# Tuning a nanobody against a cyanobacterial acyltransferase

The target is an acyltransferase from Cyanophyceae.

Target sequence: METKEKIEFAGLPLAVYREIAAHLRQVEGVEVSLIPQTSQEFDYNQSQVGGLWIEYTSSSNLQSRQRVRQILTYYQSQLKDKV

Starting nanobody, numbered sequentially along the chain: EVQLLESGGGEVQPGGSLRLSCAASGFTFSRYNMSWYRQAPGKQREWVSTISYGGSTNYAESVKGRFTISRDNAKNTLYLQMSSLRAEDTAVYYCAAGGLFKIYTSSGVSLLWDYWGQGTLVTVKP

Predicted complex (target, then binder):
């Protein structure tokens, strides 16, 4: 069972990542970390573009994972409506 | 409401050709990346081809030179022209829309597809 995922979209503003993170953190068993674009760290947790780390704790379930996907789908659809 | 409806599947002899269509509604088609996937019985769904909203195309190595993806934004329709068909091309073919967010897992990298069609069956007879 996958317990950690990174979500990335090139050029997404940090403010939008913070908004997504805030919504995802409301989901039971979901922890979220922002990946800063300005960081110079070179491990797996630090990509060249901004992103989110999503971690599923032992209190998460299938509904938690479904809800995460619903939230991500919502934001992806909103980005296409804003040119 | 969003709909993606594939058509054009059928039975064909080896070496034959088919053209698949995917009629889209309920969203602004011209602003979406579009893709074809396929799934043979008992196998995982596999990526076939993607066309960006700007018209750039990519293909899986197994179909390069034989399949052509295209889109008609005025008709809200995605196409897959298939030629030189082989038995291994037998599968249900699905269209998908989205493809902006990348998802990285221990299994690799994938794209987030917002919408999927119900599929159309392509059978290449032996």
């Amino acid at each position: 069972m996958e317990t950690k995922e990174k979500i990335e979209f090139a050029g997404l503003p940090l403010a939008v990542y913070r908004e997504i993170a805030a919504h995802l953190r409301q989901v039971e068993g979901v922890e979220v970390s922002l990946i800063p674009q300005t960081s110079q760290e070179f491990d797996y947790n630090q990509s060249q573009v901004g992103g989110l780390w999503i971690e599923y704790t032992s209190s998460s379930n299938l509904q938690s994972r479904q809800r995460v996907r619903q939230i991500l789908t919502y934001y992806q659809s909103q980005l296409k409506d804003k040119v | 409401e969003v709909q993606l409806l594939e058509s054009g599947g059928g039975e064909v002899q080896p070496g034959g050709s088919l053209r698949l269509s995917c009629a889209a509604s309920g969203f602004t088609f011209s602003r979406y990346n579009m893709s074809w996937y396929r799934q043979a019985p008992g196998k995982q769904r596999e990526w076939v081809s993607t066309i960006s909203y700007g018209g750039s195309t990519n293909y899986a190595e197994s179909v390069k030179g034989r399949f052509t993806i295209s889109r008609d934004n005025a008709k809200n329709t995605l196409y897959l022209q298939m030629s030189s068909l082989r038995a291994e091309d037998t599968a249900v073919y699905y269209c998908a829309a989205g493809g902006l967010f990348k998802i990285y897992t221990s299994s690799g990298v994938s794209l987030l597809w917002d919408y999927w069609g119900q599929g159309t069956l392509v059978t290449v007879k032996p």

All structures and binding effects here are computed predictions, not measurements.

## 1. Y32W

Q: Is the Y32W candidate predicted to bind more strongly than the starting nanobody?

A: No, about equally. In the binder's CDR1 loop, tyrosine and tryptophan both rest against target K80, and the larger ring finds no new partner. The starting design remains the parent sequence.

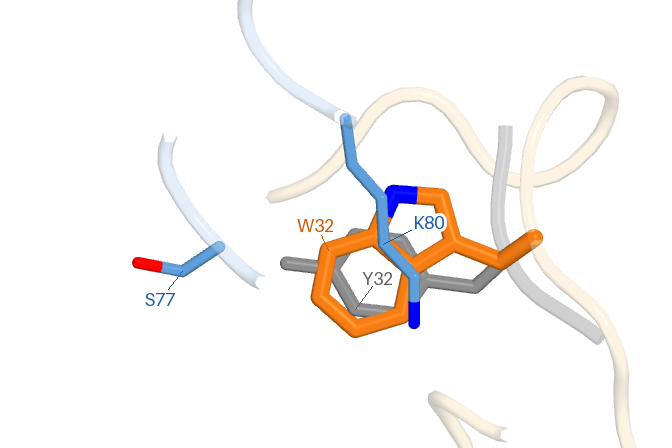
Y32W near target S77 and K80, with the old side chain gray, the new one orange and target residues blue. These views use one predicted model apiece and draw its polar contacts as dashes; some don't hold up in repeat predictions, and the text doesn't count them.

## 2. G99A

Q: Is G99A predicted to make the binder stickier toward the target?

A: No, far less sticky. G99 in CDR3 only grazes target Q76, yet alanine leaves no reliably placed complex. The loop may need glycine's small size or backbone flexibility here, and G99 stays.

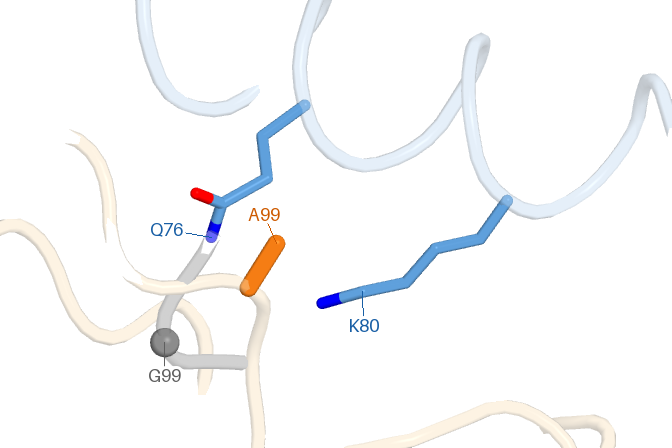
G99A laid onto the parent sequence's pose, beside target Q76 and K80.

## 3. D114E

Q: Gain, loss or no change in predicted binding from D114E?

A: Essentially no change. D114 in CDR3 lies against target T73 and Q76, hydrogen bonding to the latter. The longer glutamate keeps that bond, shifts its packing from Q76 to S77 and forms a salt bridge with target K80. This brings no net benefit, so the substitution is dropped.

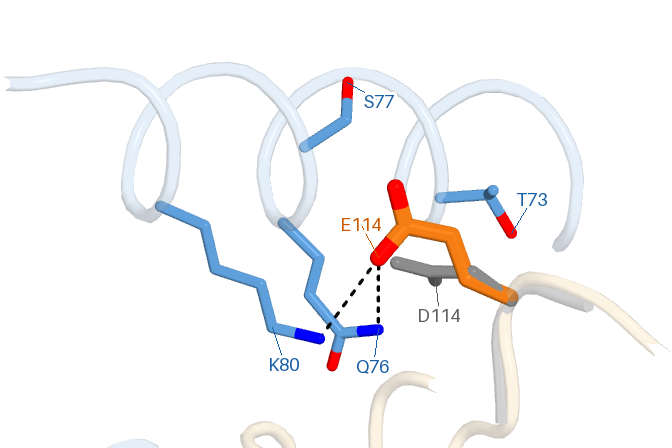
D114E with target T73, Q76, S77 and K80.

## 4. R31N/Y32W/L100G

Q: What happens to affinity when R31N/Y32W/L100G is introduced?

A: Predicted affinity rises, and this becomes the parent sequence. In CDR1, N31 gives up arginine's hydrogen bond to the target K80 backbone and its packing against K80 and V83, while W32 covers target S77 as well as K80. In CDR3, G100 sheds leucine's packing against target F9, Q76 and K80 but keeps its backbone hydrogen bond to Q76. Binder F101 also loses touch with target L79.

These mostly lost contacts don't explain the gain. Y32W alone is neutral, so the other substitutions or the combination presumably matter.

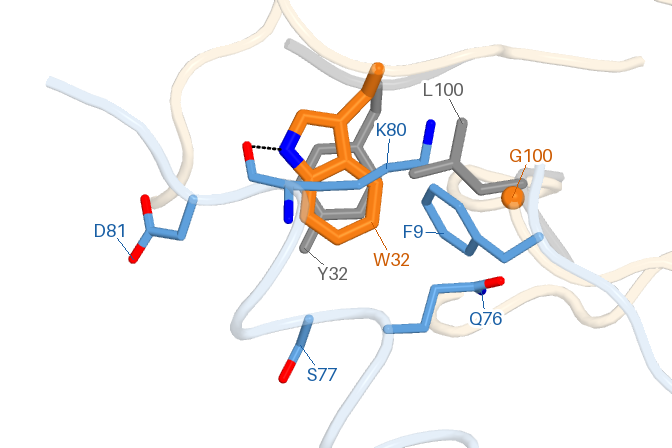
L100G and Y32W with target F9, Q76, S77, K80 and D81.

## 5. G98T/K102Y/Y104M

Q: Is G98T/K102Y/Y104M modelled as a stronger binder than the parent sequence?

A: No, far weaker. In the parent's CDR3, K102 and Y104 pair backbone to backbone with target strand residues E8 and K6. Y104 also lies against both and hydrogen bonds to E8, while G98 skims target Q76 and K80. The candidate has no dependable binding mode and is discarded. Disrupted strand pairing or crowding at 98 could be responsible, but no substitution can be singled out.

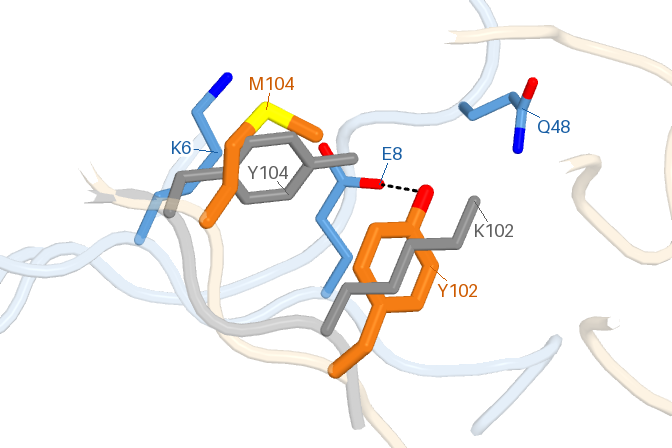
Y104M and K102Y with target K6, E8 and Q48.

## 6. F101L

Q: Is F101L expected to make the binder stickier?

A: No, much less sticky. F101 in CDR3 nestles among target I7, F9, I20, L72 and Q76, and its backbone hydrogen bonds to Q76. With leucine, the binder's placement becomes uncertain. This largely hydrophobic pocket seems to need the ring's size and shape, so F101 is kept.

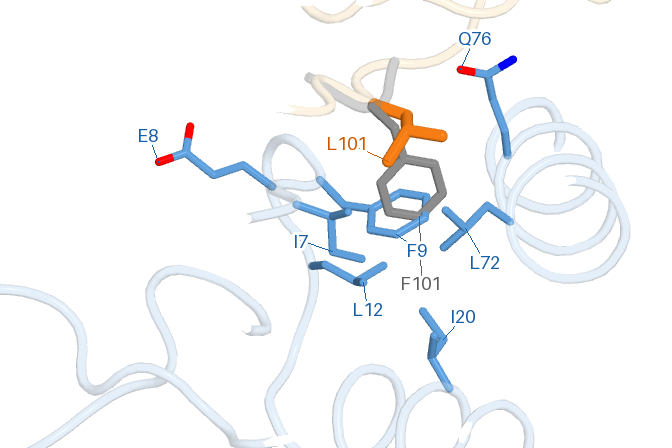
F101L with target I7, E8, F9, L12, I20, L72 and Q76.

## 7. Y53D

Q: Gain, loss or no change from Y53D?

A: A predicted gain. Neither residue at this CDR2 position touches the target consistently, but CDR1 engages more closely: N31 hydrogen bonds to the target K80 backbone, and W32 gains packing and a hydrogen bond with target D81. The benefit looks indirect, perhaps through loop positioning. Y53D joins the parent sequence.

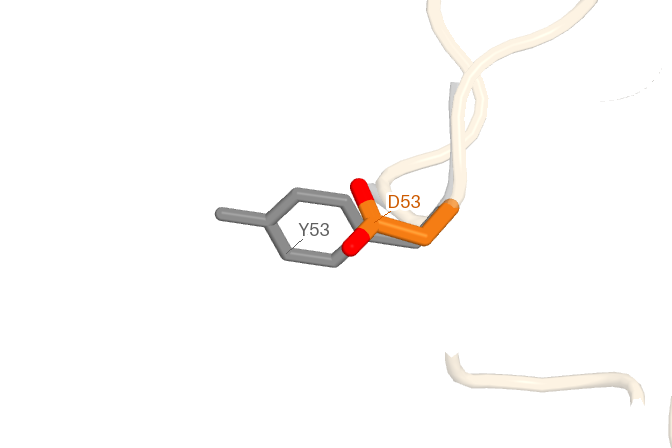
Y53D, with no target residue close enough to be drawn.

## 8. D114N

Q: What happens to affinity with D114N in the binder?

A: Computed affinity rises. Asparagine loses aspartate's packing against target Q76 but still hydrogen bonds to it, stays against target T73 and adds a hydrogen bond to the T73 backbone. Its amide can donate to a backbone carbonyl, which aspartate cannot, and that plausibly explains the gain. D114N is carried forward.

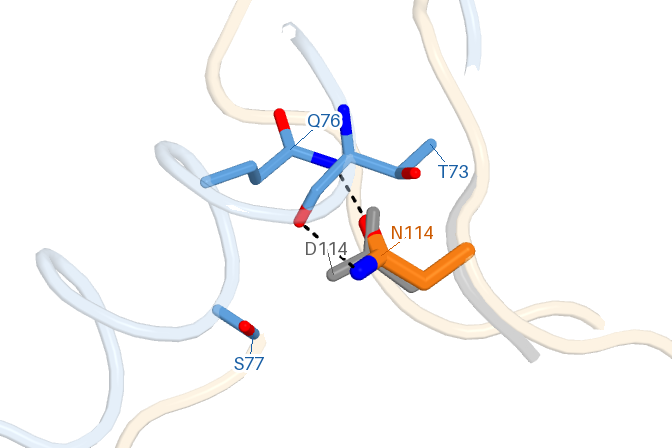
D114N with target T73, Q76 and S77.

## 9. F101K

Q: Is F101K predicted to bind more strongly than the parent sequence?

A: No, far more weakly. The binder's phenylalanine now contacts target Y75 along with I7, F9, I20, L72 and Q76, whereas lysine yields no trustworthy complex. Like leucine, it removes the ring, and burying its charge would probably cost more still. F101 stays.

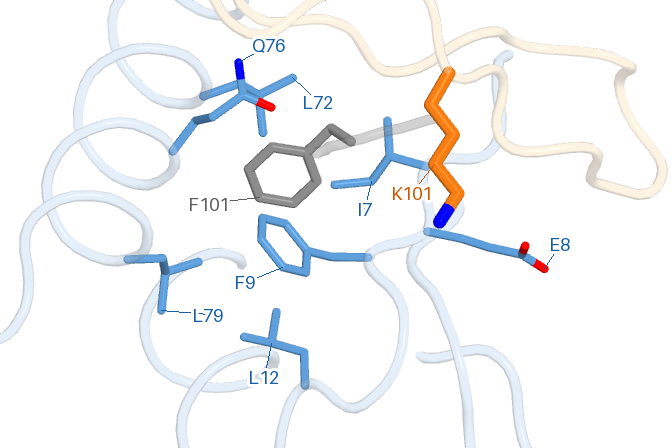
F101K laid onto the parent sequence's pose, among target residues including I7, F9, L72 and Q76.

## 10. G99N

Q: Is G99N expected to make the binder stickier?

A: No, far less sticky. Glycine's glancing contact with target Q76 gives way to an unresolved binding mode, and the candidate is dropped. Nonpolar alanine and polar asparagine fare alike, suggesting that this part of CDR3 has trouble accommodating a side chain at all.

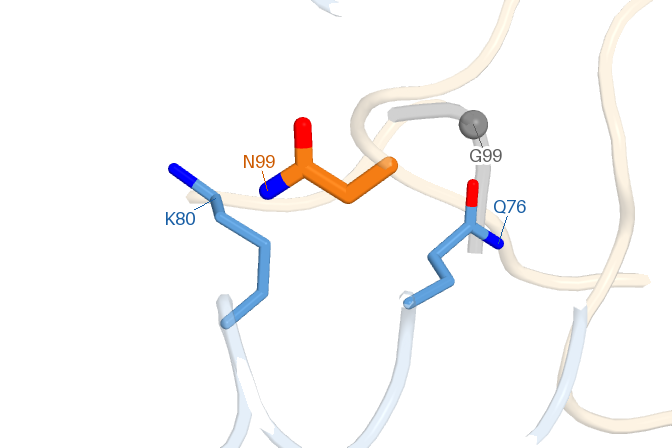
G99N with target Q76 and K80.

## 11. F29L/W32Y/N114S

Q: Gain, loss or no change from F29L/W32Y/N114S?

A: A large predicted loss, so the parent sequence stands. Position 29 in CDR1 has no lasting target contact either way. Y32 holds target K80 and D81 but loses S77, and S114 hydrogen bonds to target Q76 and T73 but no longer to the T73 backbone. Binder L112 also leaves T73, while D53 gains a salt bridge with target K80. F29L might unsettle CDR1 from within, but the three effects cannot be separated here.

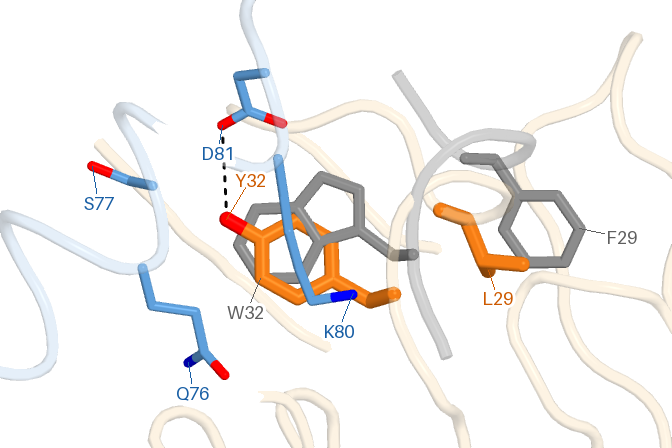
W32Y and F29L with target Q76, S77, K80 and D81.

## 12. S106P/S110G/N114D

Q: What happens to affinity when S106P/S110G/N114D enters CDR3?

A: Predicted affinity falls sharply. S106 hydrogen bonds to target E2 through both backbone and side chain; proline, with neither an amide hydrogen nor a hydroxyl, merely brushes target E2 and K4. Position 110 has no stable contact before or after. N114D undoes the gain of candidate 8, removing the bond to the target T73 backbone, but the shares of the other two are unknown. None is kept.

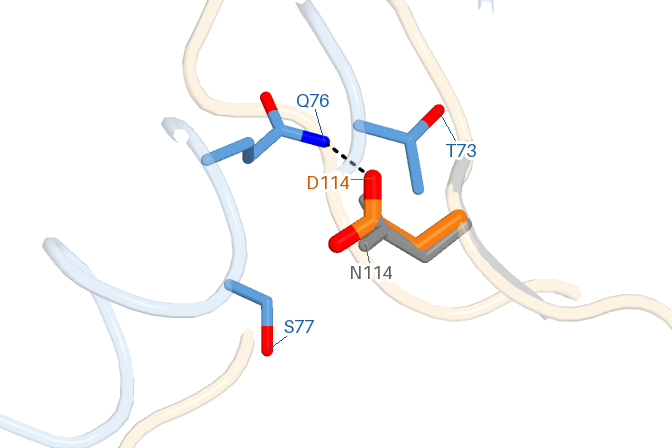
N114D with target T73, Q76 and S77.

## 13. W32Q

Q: Is W32Q modelled as a stronger binder than the parent sequence?

A: No, weaker. W32 spreads over target S77, K80 and D81 and hydrogen bonds to D81, while glutamine hardly reaches K80. Binder G98 gains a backbone hydrogen bond to K80 and N114 settles against target Q76, without making up the difference. This helical surface appears to prefer a broad ring, and W32 stays.

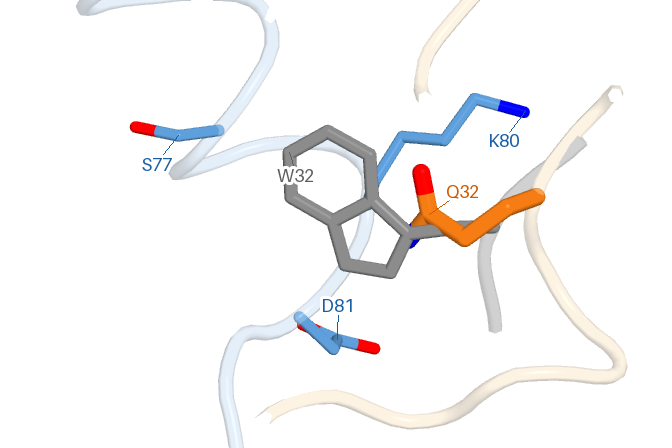
W32Q with target S77, K80 and D81.

## 14. G100Q

Q: Is G100Q predicted to make the binder stickier?

A: No, less sticky. Glutamine keeps the backbone hydrogen bond to target Q76, adds packing against F9, Q76 and K80, and hydrogen bonds to K80. However, binder F101 loses contact with target L72. A side chain at 100 may shift the neighboring ring in its pocket, at a cost exceeding the new contacts. G100 is retained.

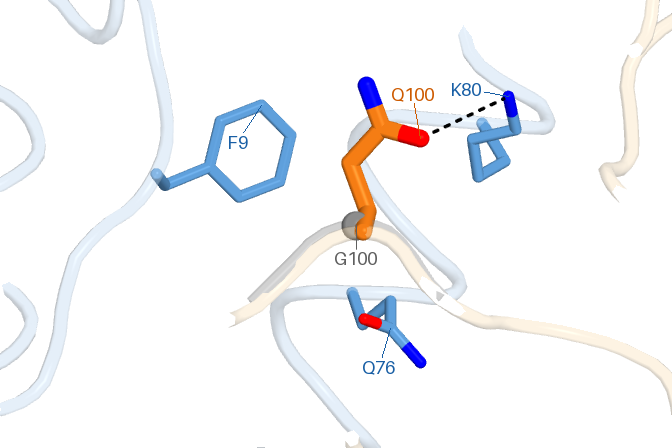
G100Q with target F9, Q76 and K80.

## 15. N114S

Q: Gain, loss or no change from N114S alone?

A: A predicted loss, so N114 stays. Serine still hydrogen bonds to target Q76 but loses both the packing and the backbone bond at T73, perhaps because it is too short. Binder L112 also leaves T73, though Y115 gains a hydrogen bond to target S77. N114S may therefore explain part of candidate 11's larger drop.

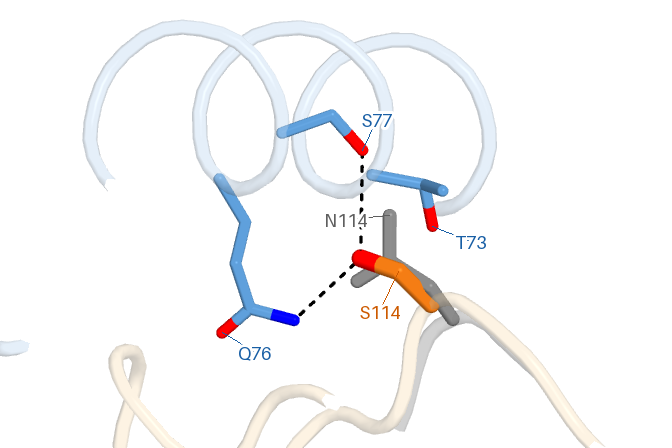
N114S with target T73, Q76 and S77.

## 16. N114Y

Q: What happens to affinity when N114Y is introduced?

A: Computed affinity falls steeply. Asparagine bridges target T73 and Q76, but with tyrosine the binder cannot be placed with confidence. The ring is probably too bulky for this spot against the helix, and the parent sequence is unchanged.

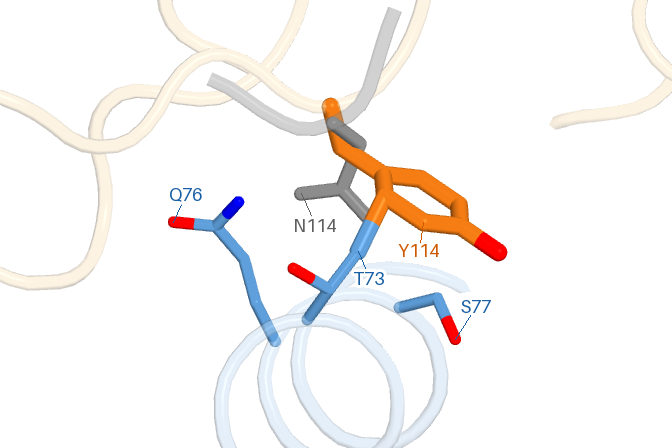
N114Y with target T73, Q76 and S77.

## What this target wants from a binder

The best design is candidate 8, which carries R31N/Y32W/Y53D/L100G/D114N. It has a confidently modelled interface and is predicted to bind far better than the starting nanobody.

Final sequence: EVQLLESGGGEVQPGGSLRLSCAASGFTFSNWNMSWYRQAPGKQREWVSTISDGGSTNYAESVKGRFTISRDNAKNTLYLQMSSLRAEDTAVYYCAAGGGFKIYTSSGVSLLWNYWGQGTLVTVKP

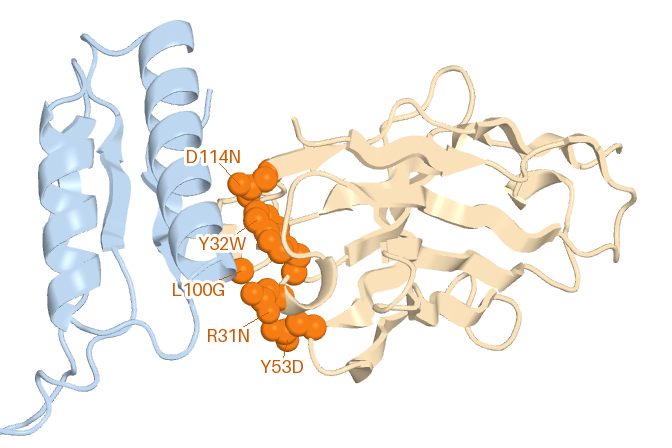
The final complex, with the target pale blue, the binder pale orange and side chains that differ from the start as orange spheres.

The predictions favor a CDR3 anchored by phenylalanine at 101, in the pocket formed by target I7, F9, I20, L72, Y75 and Q76, with glycines at 99 and 100. Binder K102 and Y104 pair with the target strand at E8 and K6, and S106 hydrogen bonds to target E2, although these positions are only varied in combinations.

Along the target helix, Q76 hydrogen bonds to the backbones of binder G100, F101 and L112. Here the predictions favor asparagine at 114, a compact amide that reaches both Q76 and the T73 backbone, and an aromatic ring at 32, where tryptophan covers target S77, K80 and D81. Aspartate at 53 appears to help indirectly.

They disfavor side chains at 99, leucine or lysine at 101, glutamine at 32 or 100, and serine, tyrosine or a return to aspartate at 114. Extra bonds to target K80 are an unreliable guide, since several candidates gain one with no improvement in predicted binding.